The target is a PqqD family protein from Streptomyces.

Target sequence: MSDSAQLPAARVPRIPLNVRLRRHRGRHLAIGYEHALELSETAVFIWQRVDGRTDVATLAEAVSAEYGIGADEAAADVLELLQELAGHQLLVWEDQDGGAPA

Starting nanobody, numbered sequentially along the chain: QVQLVESGGGLVQAGGSLRLSCAASGRTFSLYSIAWFRQAPGKEREFVAAVSRREYTNYADSVKGRFTISRDNAKNTVFLQMNSLKPEDTAVYYCAAGLDRLSSRKPGSYDYWGQGTQVTVSS

Here is the predicted structure of the unmutated complex.
């Protein structure tokens, strides 16, 4: 019903050109035009792999391998992070940004 | 800051059971992922089990089916139920807590560590 809005594992995230990752006093911040979000070490690991060509499923596989966690946990964590970033205009989805298939 | 105290260790015969407890003082336990690691004499510390703050669980292959990790956030306590114990399970067991969201196998994911409790499994 209304809970069917979960993003498919095939979606591809991209970091907008104006968004930067900065390290300040041991903290990691993703900084855009109007918002900044502090990222955990795991979130930085994910963020650094968001390149506009790597889908959620592949990001989740990398997290699962790096931290030795199950696929469902990895997918949930990746999706939660990416949705939080998108909600702060620190990330876009290729299908939202006019990235029509070639 | 968090202080962690393990209890429930002891001597048990092979095939027996023990239940370890990890009690936290300070901040609310629900903010943390919690893990158990163990270290036998002359060996490196190894991952046993973890539970994320969202209740995902992760187990080392050597303990799957025999050990169960659980948490009681109201009591600020994490448990490790250990069944079908083997002499190879003999070790000091450490409770660890971290603010990251994952049930990570990596020791570096955990910021706070208890002093450990001895488990000895006799033949």
């Amino acid at each position: 019903m209304s809970d069917s809005a979960q993003l498919p594992a095939a979606r591809v995230p991209r970091i907008p050109l104006n968004v930067r990752l900065r390290r300040h006093r041991g903290r990691h911040l993703a900084i855009g035009y109007e918002h900044a979000l502090e990222l955990s070490e795991t979130a930085v690991f994910i963020w650094q792999r968001v390149d506009g060509r790597t889908d959620v499923a592949t990001l989740a596989e990398a997290v699962s391998a790096e931290y030795g966690i199950g696929a469902d946990e990895a997918a949930a964590d990746v999706l939660e992070l990416l949705q939080e970033l998108a909600g702060h205009q620190l990330l876009v989805w290729e299908d939202q940004d006019g990235g029509a298939p070639a | 800051q968090v202080q962690l105290v393990e209890s429930g260790g002891g001597l048990v015969q092979a095939g027996g059971s023990l239940r370890l407890s990890c009690a936290a003082s300070g901040r609310t336990f629900s903010l943390y992922s919690i893990a158990w690691f163990r270290q036998a004499p002359g060996k490196e510390r190894e991952f046993v089990a973890a539970v994320s703050r969202r209740e995902y669980t992760n187990y080392a292959d050597s303990v799957k089916g025999r050990f169960t990790i659980s948490r009681d956030n109201a009591k600020n306590t994490v448990f490790l139920q250990m069944n079908s114990l083997k002499p190879e399970d003999t070790a000091v067991y450490y409770c660890a807590a971290g603010l990251d969201r994952l049930s990570s196998r990596k020791p570096g994911s955990y910021d706070y560590w208890g002093q450990g409790t001895q488990v000895t499994v006799s033949s």

All structures here are computer models, and the binding outcomes are predicted from them rather than measured.

The first candidate changes L102→I in the binder's CDR3, where leucine packs against target T42, Y67, I69 and D77. The variant gives a predicted gain in affinity over the starting design and becomes the reference, against which later changes are made and judged. Isoleucine touches the same residues, so the contacts do not explain the gain. Its branch near the backbone may fit this partly hydrophobic site better or steady the loop.

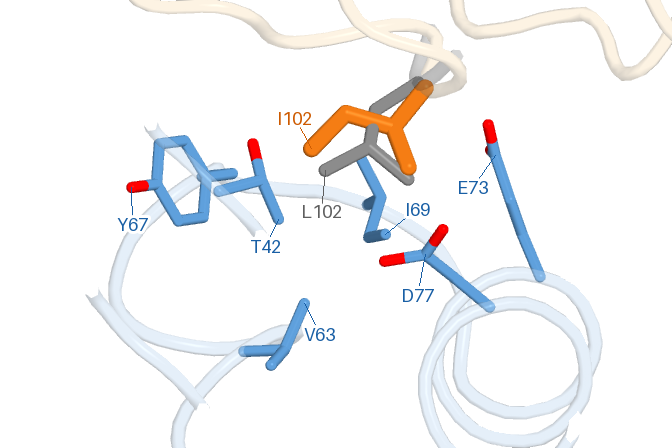
Binder L102→I beside target T42, V63, Y67, I69, E73 and D77, with the old side chain gray, the new one orange and target residues blue. Throughout, dashed lines are the polar contacts of just the one model drawn; the text follows the consensus of the predictions, so the two can differ.

The next candidate changes S52→N in CDR2, where serine only grazes target E73. The change is predicted to strongly disfavor complex formation and is dropped. Asparagine gains a hydrogen bond to E73, but binder S104 loses its packing against target Y67. The larger side chain may displace CDR3, costing more than the new bond returns.

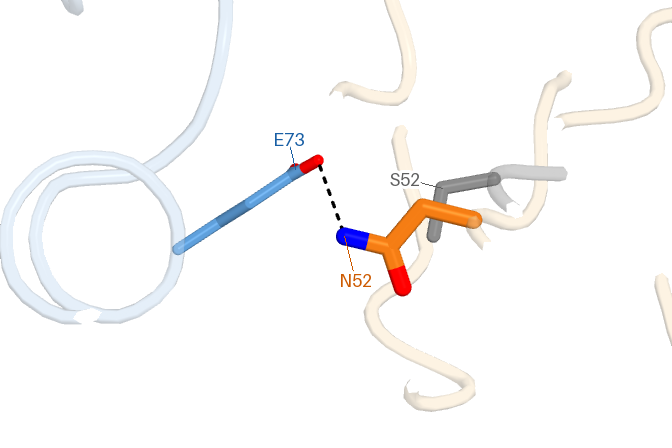
Binder S52→N beside target E73.

In CDR3, R101→N replaces an arginine that forms a salt bridge with target D77. Relative to the reference, this is predicted to be about neutral for binding, and R101 stays. Asparagine makes only glancing contact with target E73 and D77. The bridge apparently contributes little, perhaps because water competes for both charges.

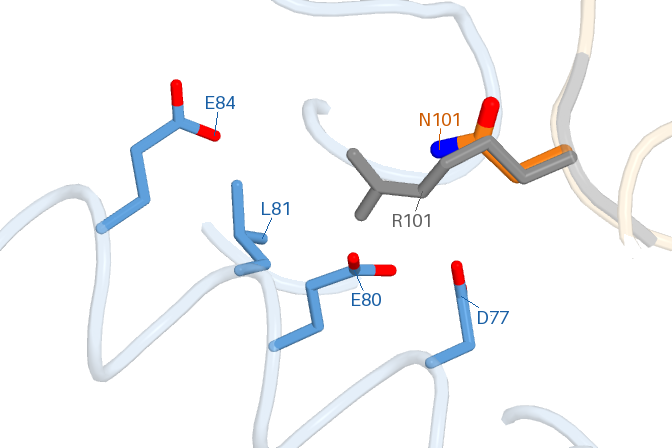
Binder R101→N with target D77, E80, L81 and E84.

One candidate combines Y56→L in CDR2 with D100→L and K106→R in CDR3. In the reference, Y56 rests on target E73, D100 hydrogen-bonds to target S40 and T42 and packs on T42, and K106 pairs with target E66 while lying against Y67. The result is a large predicted loss of affinity, and the set is discarded. The model finds no reliable placement for the binder. Leucine cannot make aspartate's side-chain hydrogen bonds, a plausible cost, but no single change can be blamed.

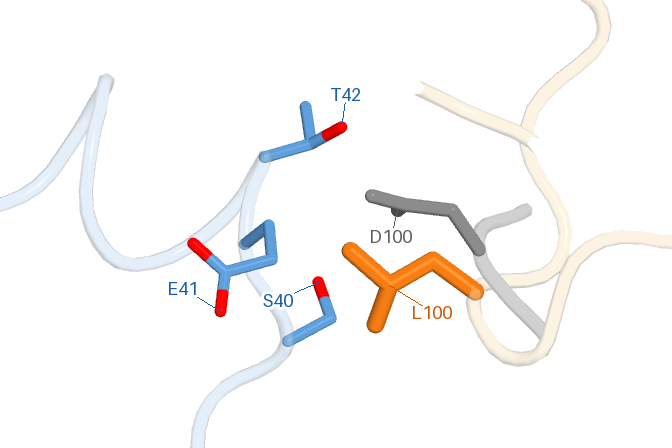
Binder D100→L near target S40, E41 and T42, with the variant laid onto the earlier design's pose.

Another combines Y56→H, I102→H and K106→S. These alter the tyrosine on target E73, the isoleucine against target T42, Y67, I69 and D77, and the lysine on target E66 and Y67. Together they are expected to weigh heavily against complex formation, so the reference stands. No dependable pose emerges. Serine cannot keep the salt bridge and histidine is more polar than isoleucine, though this candidate cannot separate the effects.

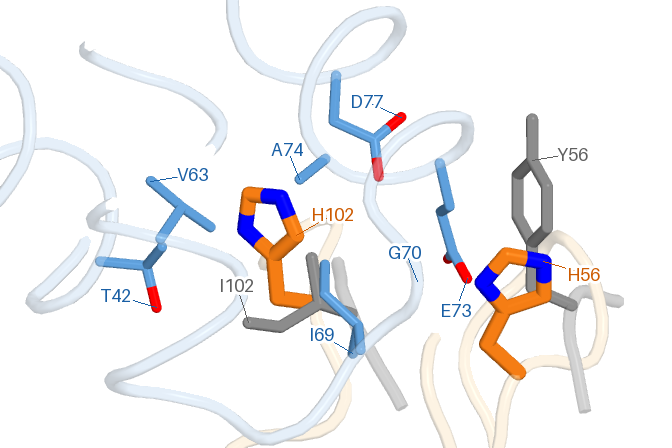
Binder I102→H and Y56→H with target T42, V63, I69, G70, E73, A74 and D77.

I102→H is then tested alone, replacing the same contacts with target T42, Y67, I69 and D77. It is predicted to be highly detrimental to binding and is not kept. Histidine hydrogen-bonds to T42 and packs against Y67, I69 and E73, while binder D100 loses both its packing on T42 and its bond to that residue's backbone. A polar ring seems to fit poorly and disturb its neighbor. This change could by itself account for the preceding result.

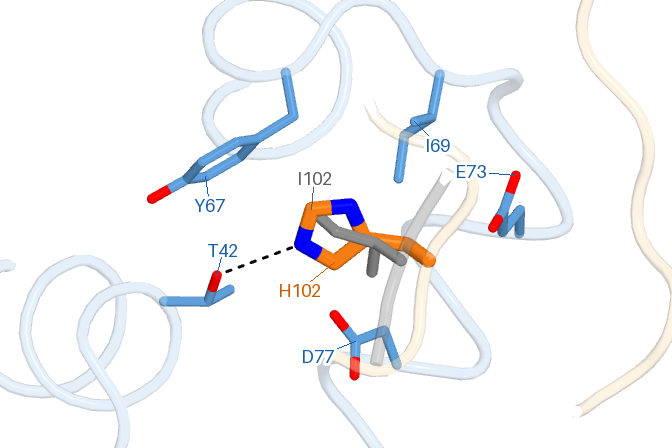
Binder I102→H among target T42, Y67, I69, E73 and D77.

The next candidate makes R54→N in CDR2, with R101→V and R105→L in CDR3. R54 forms a salt bridge with target E80, and R101 with D77. R105 bonds backbone to backbone with target Y67, and both packs against G68 and hydrogen-bonds to its backbone. Predicted affinity falls sharply, and the reference is retained. The binder has no trustworthy modeled position. Removing so much positive charge opposite an acidic surface may be responsible, even though R101 alone was replaceable by asparagine.

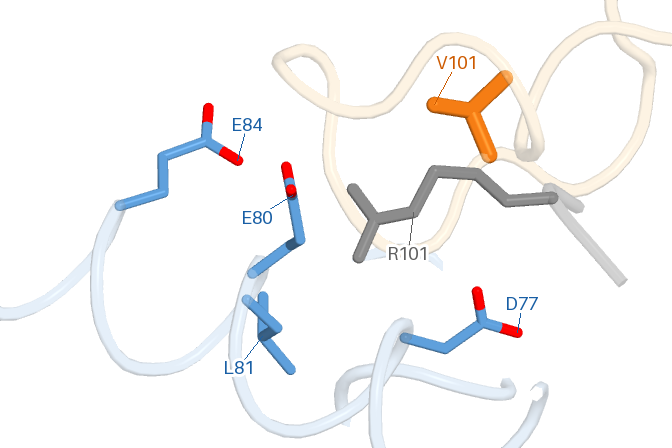
Binder R101→V with target D77, E80, L81 and E84.

I102→Y puts an aromatic side chain where isoleucine meets target T42, Y67, I69 and D77. The change is predicted to strongly disfavor the complex and is set aside. No convincing pose is found. Taken with histidine, this suggests that the site accommodates a compact aliphatic group better than a ring with a polar atom.

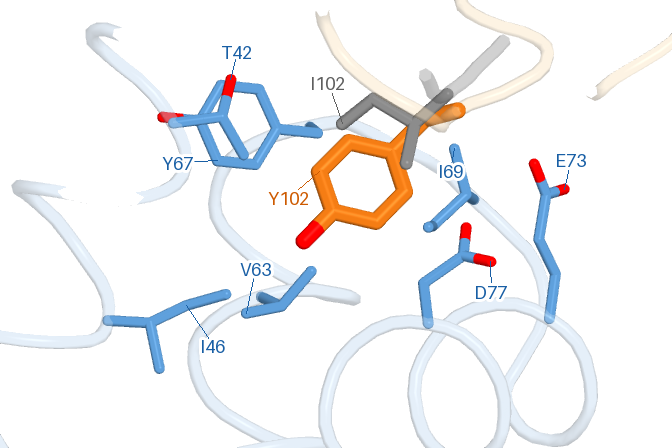
Binder I102→Y among target T42, I46, V63, Y67, I69, E73 and D77.

A further candidate joins R54→K with the CDR3 changes G98→S and D100→E. R54 pairs with target E80, G98 has no steady target contact, and D100 engages target S40 and T42. The combination is predicted to benefit binding and becomes the reference. Lysine keeps the E80 bridge, and serine makes no lasting contact. Glutamate keeps the hydrogen bonds and adds one to the backbone of target E41, although positions 100 and 102 both stop packing on T42. Glutamate's longer reach may help, and serine may stiffen the loop, but their shares are unknown.

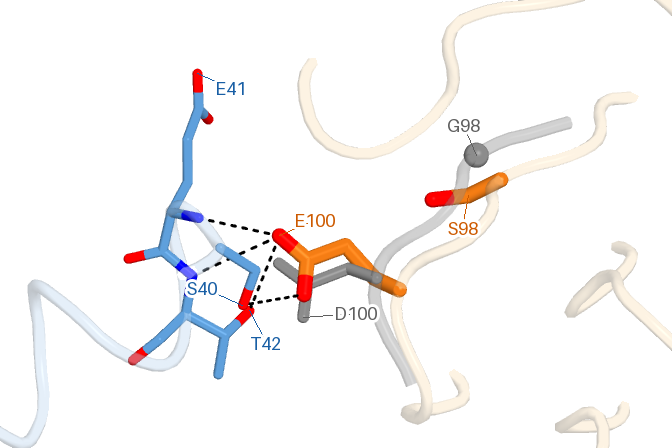
Binder D100→E and G98→S near target S40, E41 and T42.

L99→R changes a CDR3 residue with no steady target contact. The variant gives a predicted affinity gain and is carried forward as the reference. Arginine makes no steady contact either, but neighboring E100 now packs against target T42. The effect is probably indirect, through loop shape or longer-range attraction to the acidic target.

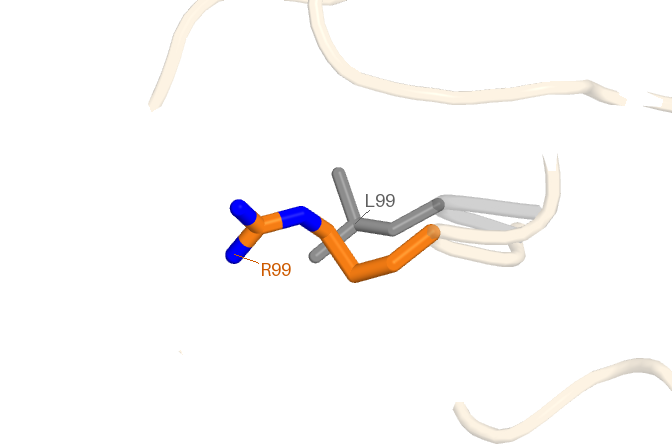
Binder L99→R, with no target residue close enough to be drawn.

R105→I replaces the arginine that lies along target G68 and bonds to the backbones of Y67 and G68. In the model this leaves complex formation essentially unaffected, and R105 remains. Isoleucine loses the bond to G68 but keeps the packing and the backbone bond to Y67. This position seems to work largely through its main chain, which both residues supply.

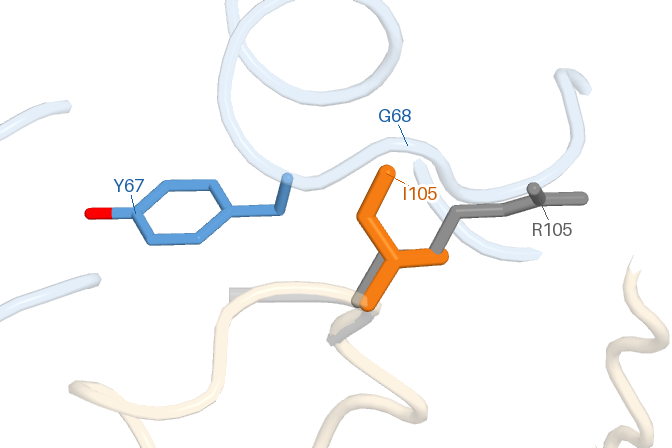
Binder R105→I beside target Y67 and G68.

The changes K54→R, S98→G and E100→D restore the starting residues while keeping R99. In the reference, K54 pairs with target E80, S98 has no steady contact, and E100 bonds to target S40, E41 and T42. The reversal is predicted to be detrimental to binding and is rejected. The E80 bridge and the contacts with S40 and T42 survive, but aspartate lacks the bond to the E41 backbone. This supports the idea that reach matters at position 100, without isolating it.

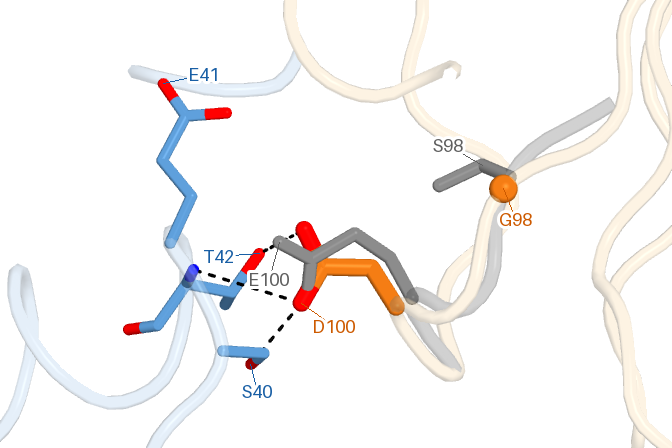
Binder E100→D and S98→G near target S40, E41 and T42.

S103→L alters a CDR3 serine that hydrogen-bonds to target E73 through both backbone and side chain. The variant shows a large predicted loss of affinity and is dropped. The model cannot place it with confidence. Leucine removes the hydroxyl and adds bulk beside a carboxylate, and either could be costly.

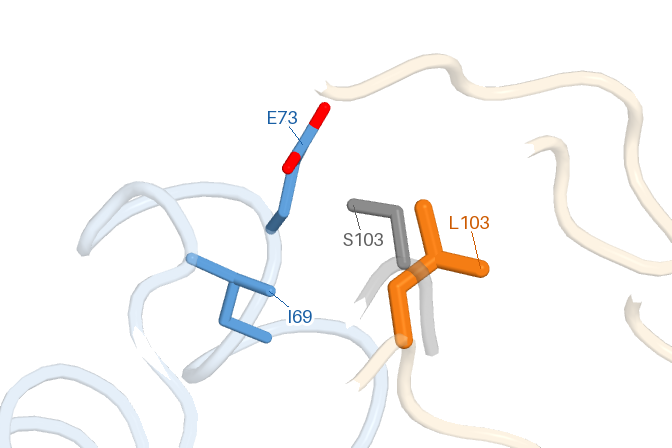
Binder S103→L beside target I69 and E73.

S103→N replaces the same E73-bonding serine with a polar amide. This is predicted to strongly disfavor complex formation, and serine stays. Again no reliable pose results. Since asparagine can donate hydrogen bonds, polarity alone appears insufficient, and the site probably needs serine's small size and geometry.

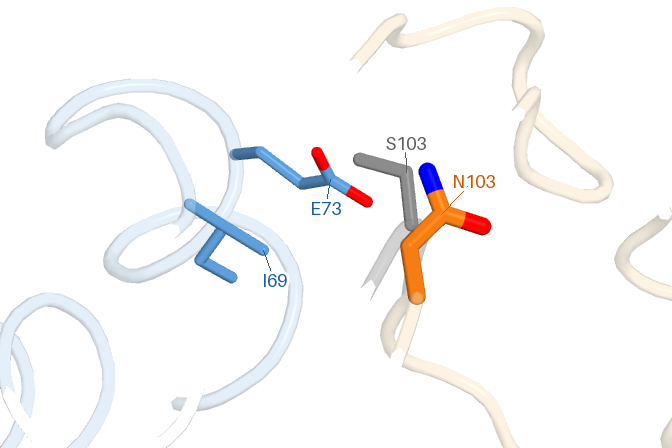
Binder S103→N beside target I69 and E73.

In CDR2, a candidate combines K54→G, Y56→M and N58→D. K54 pairs with target E80, Y56 packs against target D72 and E73, and N58 bonds to the backbone of target G68. Relative to the reference, the set is expected to be very detrimental to binding and is not adopted. Its placement is unresolved. Glycine cannot form the bridge, methionine lacks the flat ring, and aspartate brings negative charge toward an acidic surface, so any of them may contribute.

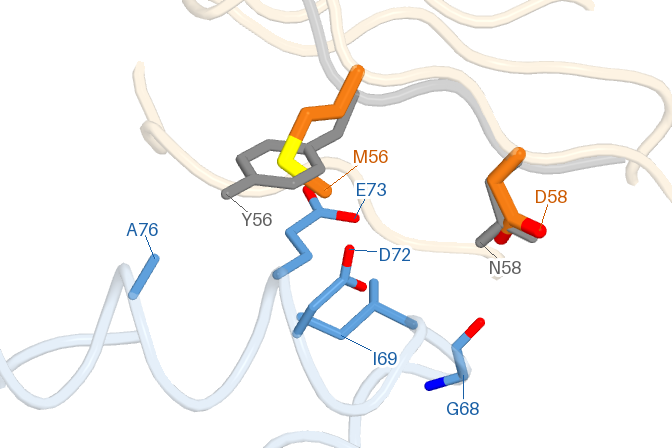
Binder Y56→M and N58→D with target G68, I69, D72, E73 and A76, the variant laid onto the earlier design's pose.

S104→Y enlarges a CDR3 serine that packs against target Y67. Predicted affinity drops steeply, and the reference is unchanged. No credible pose is obtained, possibly because the loop lies too close to the target to admit a ring.

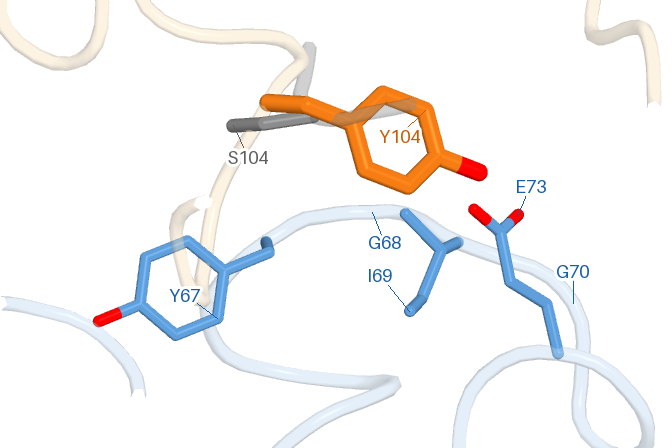
Binder S104→Y with target Y67, G68, I69, G70 and E73, the variant laid onto the earlier design's pose.

The best design overall carries R54→K, G98→S, L99→R, D100→E and L102→I. It is predicted to bind far better than the starting nanobody, and its interface is modeled with confidence.

Final sequence: QVQLVESGGGLVQAGGSLRLSCAASGRTFSLYSIAWFRQAPGKEREFVAAVSRKEYTNYADSVKGRFTISRDNAKNTVFLQMNSLKPEDTAVYYCAASRERISSRKPGSYDYWGQGTQVTVSS

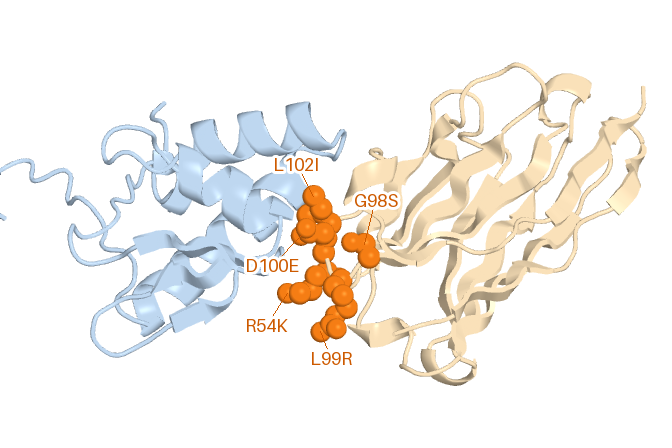
The final complex, with the target pale blue, the binder pale orange and side chains that differ from the start shown as orange spheres.

Against this target, the predictions favor a closely fitted CDR3. Binder position 102 prefers a compact aliphatic side chain, with isoleucine the best tried, against target T42, Y67, I69 and D77. Serine suits 103, where it bonds to E73 on a target helix, and 104, where it lies against Y67. Glutamate at 100 reaches target S40 and the helical E41 and T42, and is favored as part of a set with K54 and S98.

Around this core, the favored design meets the target's acids with positive charge. K54 and R101 pair with target E80, the arginine having shifted from D77, K106 pairs with E66, and R99 helps without steady contact. Binder Y56 covers target D72 and E73, and N58 bonds to the G68 loop backbone, though neither was tested alone. Position 101 tolerates asparagine and 105 tolerates isoleucine. The predictions argue against rings at 102, larger side chains at 52, 103 or 104, and probably the removal of several positive charges at once. A new hydrogen bond is no assurance of gain when neighboring contacts are lost with it.